Student: The target is a bacterial adenylate cyclase: MAVEIERKFLVTGTNWQESISRSTHYHQGYLAADQQITVRIRKAEDIAYLTLKGKRCQISRAEYEYPVPLGDAEELLQLCGRRTVQKVRHLVEHQGHTWEVDVFDGENAPLVIAELELQSEAEPFSLPDWLGKEVSTDPCYSNSYLANNPYSTW

The starting nanobody, numbered sequentially, is: DVQLVESGGGLVQPGGSLRLSCAYSGSTFRIFAMDWYRQAPGKERELVAGINIKYYTGADSTNYADSVKGRFTISRDSAKNTVYLQMNSLKPEDTAVYYCNAITLGPRGTKRYWGQGTQVTVSS

Structure prediction before any mutation:
Amino acid sequence: MAVEIERKFLVTGTNWQESISRSTHYHQGYLAADQQITVRIRKAEDIAYLTLKGKRCQISRAEYEYPVPLGDAEELLQLCGRRTVQKVRHLVEHQGHTWEVDVFDGENAPLVIAELELQSEAEPFSLPDWLGKEVSTDPCYSNSYLANNPYSTW
Amino acid sequence: DVQLVESGGGLVQPGGSLRLSCAYSGSTFRIFAMDWYRQAPGKERELVAGINIKYYTGADSTNYADSVKGRFTISRDSAKNTVYLQMNSLKPEDTAVYYCNAITLGPRGTKRYWGQGTQVTVSS
């Protein structure tokens, strides 16, 4: 069991684009998503995982991740129907931390969210000038919510 | 979780060549990317070259910083679990500690692992 500690922000500037170290296309869908558990299939390039996430407690939650064959993942993604999210995740370096800047496609465009994974809730970090409002505790900005309630319908 | 061991650094004259190696092991999740970074004294670390690892479709893809394009080549030997950085036409500006970095897809999303670094010094 792994505990996820992250901070999440809207993105308002574009200066981060000059500091991208890597970009990865994600296609993910939700086989189940409720208050107790999320069951997700995620394809990143040609690697795929089945992920089970438990109830979020503040900014952390339990998760279990299992690799799956690519062909099975593609079939499972089809079973998700329209409960999917596509995005490009950019890794962006800023003063000793690696930020994940997600640029959403499709029905969630033009949403851009920056995430920073932390080792502890109190870990200090510098705020890039391209960040907007912090949304770490807003469930509307979760991938599972966006899969069922696309940004275009807000 | 992932262990990275760099080797191949050293002292070389301008115009010379070196080949860095990064042996990787220990991952329960697939490594989907490996990068070489460098850090000169008093400077921030910078990406030098990266490789995206393909398991099912197509060939690995590579990318390079503008400052090393045409001189450096990143490659992988999957049988040896090793990534290489071939550095040709070396310049004094290439002097830095070079770090291998691996990126896995795990329970917490992407996770980045760093090696200890290997020194490259280009001087006459």
């Amino acid at each position: 069991m792994a505990v996820e500690i992250e901070r999440k922000f809207l993105v308002t500037g574009t200066n981060w684009q000059e500091s991208i170290s890597r970009s990865t296309h994600y296609h993910q869908g939700y086989l189940a998503a409720d208050q107790q558990i999320t069951v997700r299939i995620r394809k990143a390039e040609d690697i795929a995982y089945l992920t089970l996430k438990g109830k979020r407690c503040q900014i952390s939650r339990a998760e279990y991740e299992y690799p799956v064959p690519l062909g099975d993942a593609e079939e499972l993604l089809q079973l998700c129907g329209r409960r999917t999210v596509q995005k490009v995740r950019h890794l962006v370096e800023h003063q000793g931390h690696t930020w994940e800047v997600d640029v959403f496609d499709g029905e969630n465009a033009p949403l851009v969210i920056a995430e920073l994974e932390l080792q502890s809730e109190a870990e200090p970090f510098s705020l890039p000038d391209w960040l907007g409002k912090e949304v770490s505790t807003d469930p509307c900005y979760s991938n599972s919510y966006l899969a069922n309630n696309p940004y275009s319908t807000w | 979780d992932v262990q990275l061991v760099e080797s191949g650094g050293g002292l070389v004259q301008p115009g010379g060549s070196l080949r860095l190696s990064c042996a990787y092991s220990g991952s329960t999740f697939r490594i989907f990317a490996m990068d070489w970074y460098r850090q000169a004294p008093g400077k921030e670390r910078e990406l030098v070259a990266g490789i995206n690892i393909k398991y099912y479709t197509g060939a690995d893809s590579t990318n390079y910083a503008d400052s090393v394009k045409g001189r450096f080549t990143i490659s992988r030997d999957s049988a040896k679990n090793t990534v290489y950085l071939q550095m040709n036409s070396l310049k004094p500006e290439d002097t830095a500690v070079y770090y291998c970095n691996a990126i896995t897809l795990g329970p917490r999303g992407t996770k980045r692992y760093w090696g200890q670094g290997t020194q490259v010094t280009v001087s006459s």

Tutor: All the structures and binding outcomes here are predicted, not measured.

Student: The first variant is Y56F+G109R. Binder Y56, in CDR2, touches target D46 and L70, while G109, in CDR3, grazes R42. What happens?

Tutor: It underperforms in silico, so the start remains the reference. No reliable pose emerges, leaving the cause unclear.

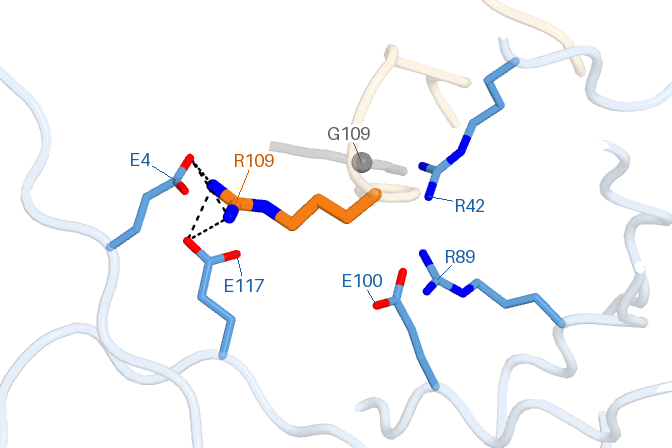
G109R near target R42, R89 and E100, with the old side chain gray, the new one orange and target residues blue. These views use one predicted model apiece and draw its polar contacts as dashes; some don't hold up in repeat predictions, and the text doesn't count them.

Student: What about F29M+I31N in CDR1? F29 rests on target Y49, and I31 brushes I47.

Tutor: Predicted affinity is far lower. The model cannot place this variant confidently, so there are no contacts to interpret.

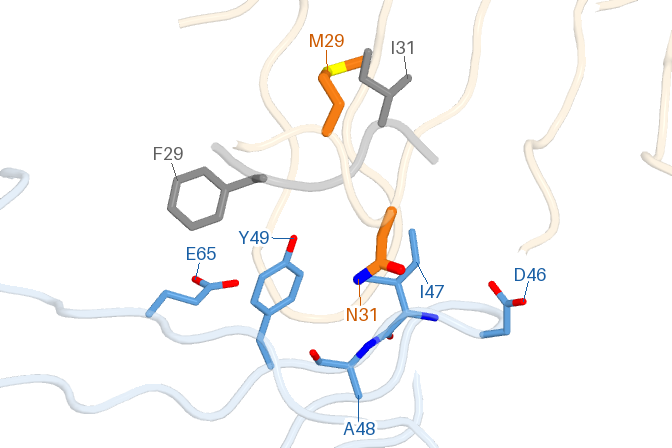
F29M+I31N, laid onto the reference pose, near target I47 and Y49.

Student: Y56E+P107D revisits Y56 and replaces a CDR3 proline lying against target E63 and E65.

Tutor: It is superior by the score and becomes the reference. E56 keeps the backbone hydrogen bond to target D46, packs against P69 and L70, and bonds to L70's backbone. D107 forms salt bridges with target R40 and K53, which may outweigh repulsion from E63 and E65. Either edit could be responsible.

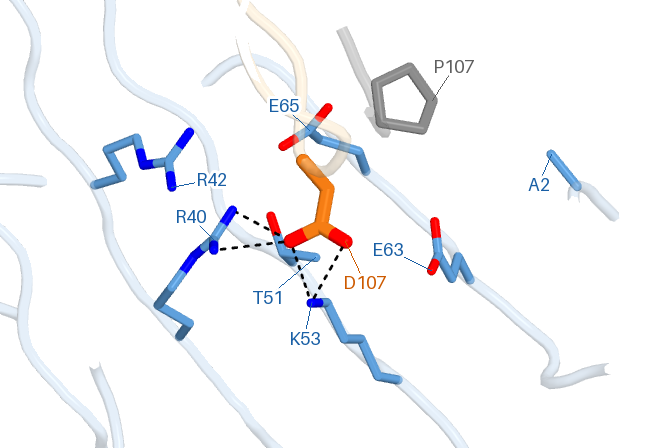
P107D among target R40, K53, E63 and E65.

Student: How does E56D+D107G do, changing the residues at target L70 and the R40/K53 patch?

Tutor: It is less likely to bind, by the model. D56 only skims D46 and L70, and G107 makes backbone bonds to E63 and E65 but no salt bridges. Shorter reach and lost charge may both matter.

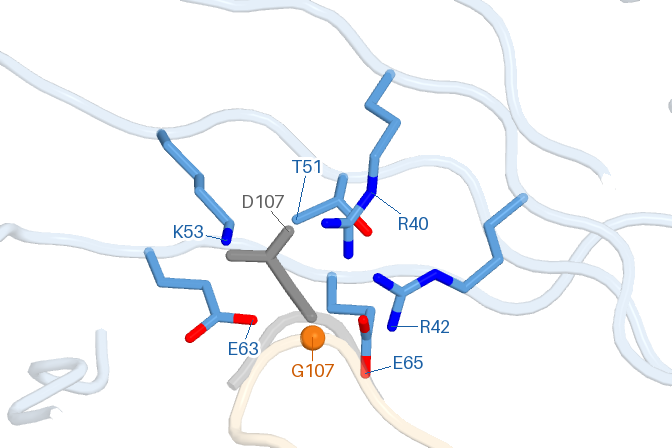
D107G near target R40, K53, E63 and E65.

Student: And L105F+D107Q? L105, in CDR3, lightly touches target Y26, A44 and Y49, and D107 has those salt bridges.

Tutor: This is inferior by the score. F105 packs more fully, reaching I47 too, but neutral Q107 merely grazes E63 and E65. The extra packing apparently cannot offset the losses.

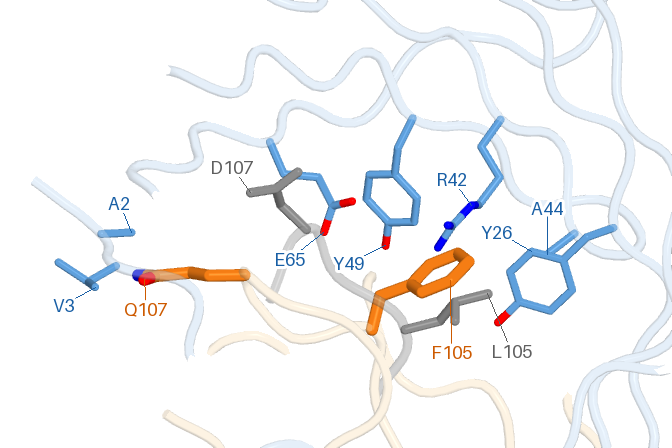
L105F+D107Q near target Y26, A44, Y49 and E65, with the reference laid onto the new pose.

Student: E56V+D107Y swaps the acids facing target L70 and R40/K53 for uncharged residues.

Tutor: It underperforms badly in silico, with no trustworthy pose. Valine cannot make the glutamate's side-chain hydrogen bond, nor tyrosine the aspartate's salt bridges, which plausibly contributes.

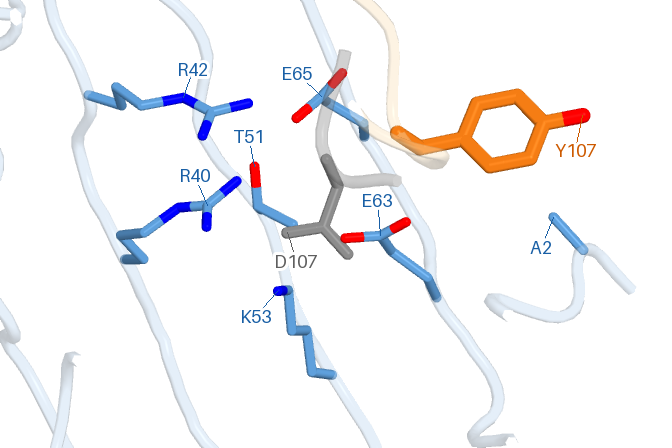
D107Y near target R40, K53, E63 and E65.

Student: What of I31V+D107Y, altering the light touch on target I47 and the same salt bridges?

Tutor: Predicted affinity is lower. V31 has no stable contact. Y107 hydrogen-bonds to target R40, E63 and E65, but these seem a poor substitute for charge pairing.

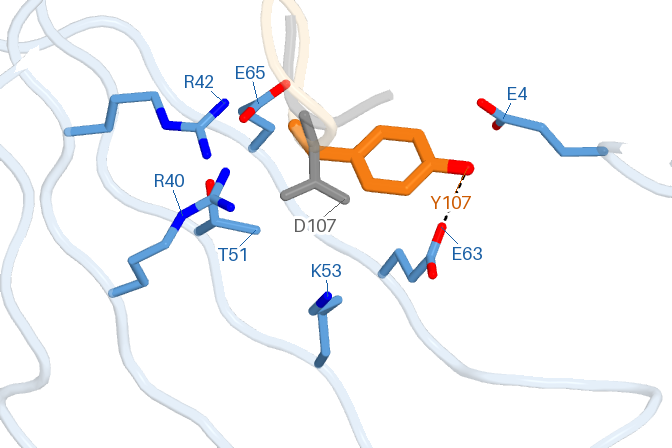
D107Y beside target R40, E63 and E65.

Student: Next is K54R+G109S. K54, in CDR2, leans on target D46, and G109 skims R42, R89 and E100.

Tutor: The two designs are about level by the score, so the reference stays. R54 touches D46 as the lysine does. S109 gains a hydrogen bond to target E117, while binder R112 loses one to S21, perhaps an even trade.

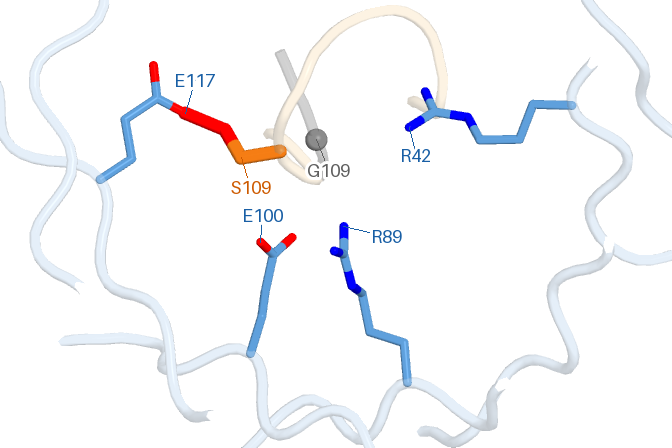
G109S near target R42, R89, E100 and E117.

Student: And T110R+K111R in CDR3? T110 touches target L91 and hydrogen-bonds to E100, while K111 pairs with E117.

Tutor: It outperforms in silico and is the new reference. R110 lies against target E117 and Q119 and bonds to L118's backbone. R111 forms salt bridges with E4, E6, E100 and E115, despite nearby R89. Arginine's broad charged group probably suits this acidic cluster, though the edits' contributions cannot be separated.

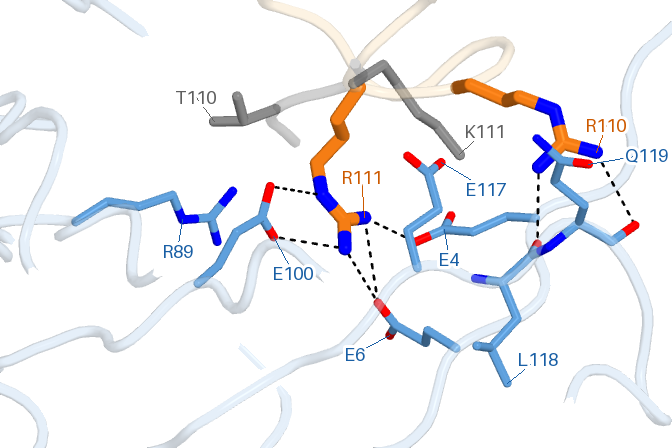
T110R+K111R near target E4, E6, E100, E117 and Q119, with the previous reference laid onto the new pose.

Student: R110S+R111Y replaces the arginines at target Q119 and the acidic cluster. How does it fare?

Tutor: It is much less likely to bind, by the model. S110 hydrogen-bonds to Y26 and, through its backbone, E100, but Y111 finds no lasting partner. Losing the cluster's salt bridges is a likely cause.

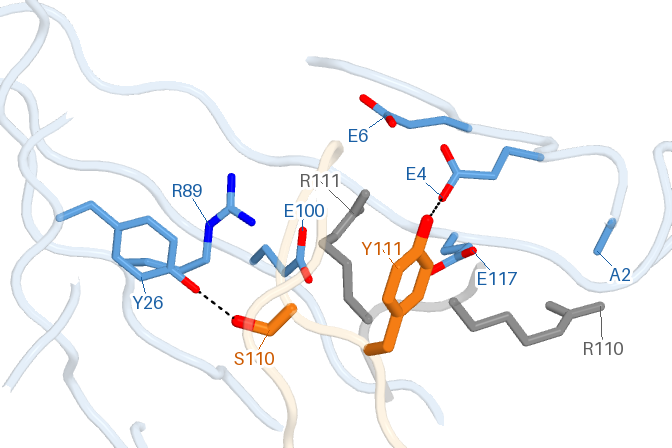
R110S+R111Y near target E4, E6, Y26 and E100.

Student: What about F32M+D107N? F32, in CDR1, sits against target T24, E45 and I47, and D107 now pairs with R40, R42 and K53.

Tutor: That is far inferior by the score. M32 retains only I47, and N107 just brushes E65. Asparagine has aspartate's size without its charge, which may matter, but the lost ring is also a suspect.

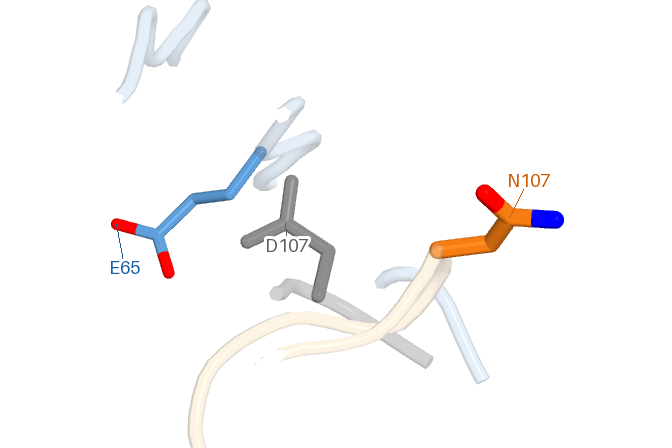
D107N near target E65, with the reference laid onto the new pose.

Student: D107P+R111K restores the starting residues opposite the target's basic patch and acidic cluster.

Tutor: Predicted affinity falls steeply, and the pose is uncertain. That fits D107 and R111 being anchors, without showing which matters more.

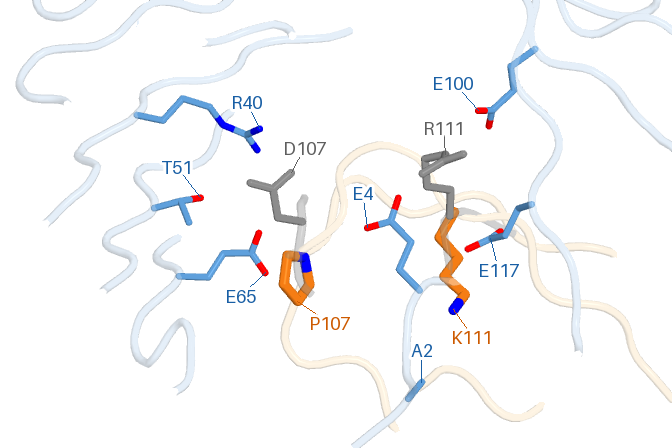
D107P+R111K, laid onto the reference pose, near target E4, R40, E65 and E100.

Student: How about F29D+G106S? F29 packs against target Y49 and P67, with a backbone bond to Y49, and G106, in CDR3, grazes E65.

Tutor: This variant is more likely to bind, by the model, and takes over as the reference. D29 keeps the backbone bond and adds a side-chain hydrogen bond to Y49. S106 only brushes R42 and E65. The added bond may help, but contacts shift elsewhere too, so credit is uncertain.

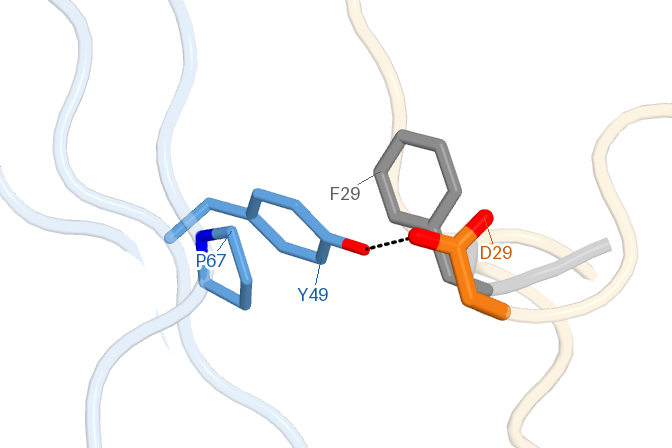
F29D beside target Y49 and P67.

Student: And I31S+T104M? I31 still skims target I47, and T104, in CDR3, has no consistent contact.

Tutor: It underperforms by a wide margin in silico. S31 contacts I47 and Y49, and M104 grazes Y49, but the pose moves and binder D29 and R30 lose contacts with Y49. The original residues may support the loops' shapes.

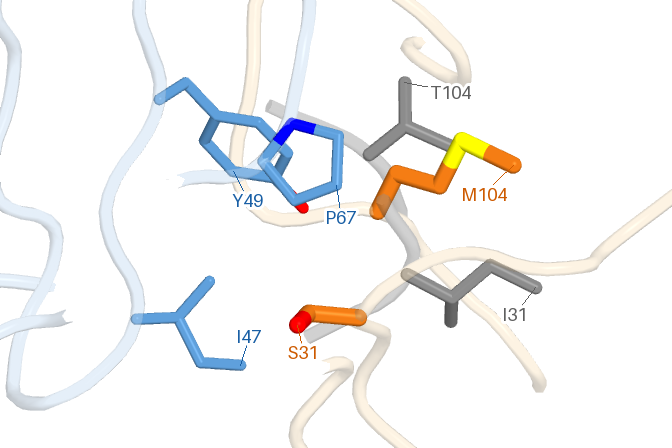
I31S+T104M near target I47, Y49 and P67.

Student: Then A33L+I103G. A33, in CDR1, rests on target R22, and I103, in CDR3, lightly meets R22 and L91.

Tutor: Predicted affinity is much lower. L33 still touches R22, G103 makes no steady contact, and binder R30 loses its hold on Y49 and E65. Crowding at 33 or a looser CDR3 could explain it.

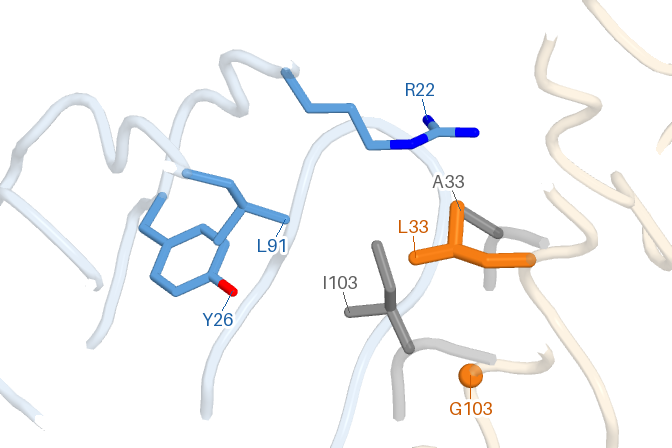
A33L+I103G near target R22, Y26 and L91.

Student: What does N52I+G109D do? N52, in CDR2, hydrogen-bonds to target R22, and G109 brushes E117.

Tutor: It is inferior by the score. I52 packs against R22 without that bond, D109 has no stable partner, and the pose shifts, costing D29 its bonds to Y49. The lost polar contact, or an acid near E117, may be unfavorable.

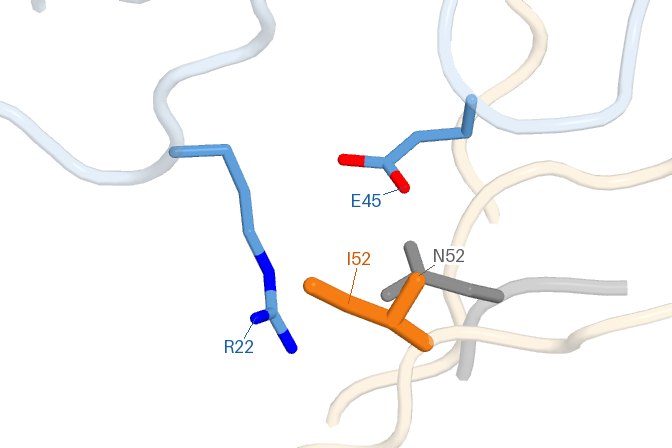
N52I near target R22 and E45.

Student: Which design comes out best overall?

Tutor: The one carrying Y56E+P107D, T110R+K111R and F29D+G106S. It is far superior to the start by the score, with a confidently predicted interface: DVQLVESGGGLVQPGGSLRLSCAYSGSTDRIFAMDWYRQAPGKERELVAGINIKYETGADSTNYADSVKGRFTISRDSAKNTVYLQMNSLKPEDTAVYYCNAITLSDRGRRRYWGQGTQVTVSS

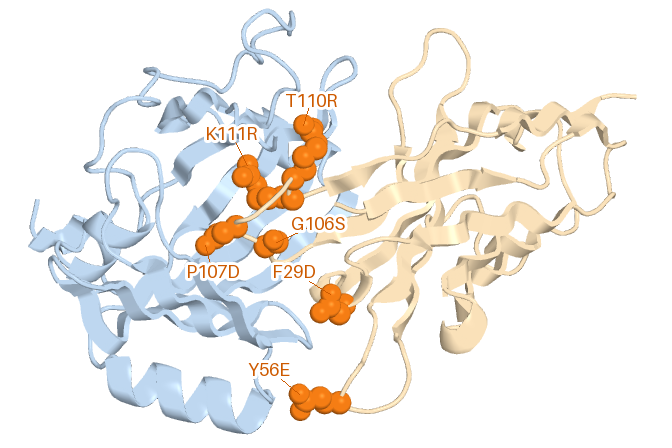
The final complex, target pale blue and binder pale orange, with side chains that differ from the start as orange spheres.

Student: So what does this target want from a binder?

Tutor: The predictions favor matched charges in CDR3: aspartate at 107 for target R40, R42 and K53, and arginine at 111 for the acidic cluster, with R110 alongside. They also favor glutamate at 56 reaching target L70, a hydrogen-bonding aspartate at 29 for Y49, and an aromatic ring at 32 against T24 and I47. Around target R22, they favor keeping the binder's small A33, acidic D35 and polar N52.

They disfavor uncharged residues at 107 or 111, and casual changes to lightly touching residues such as I31 and I103. Since every variant pairs its edits, each single-position preference remains an inference.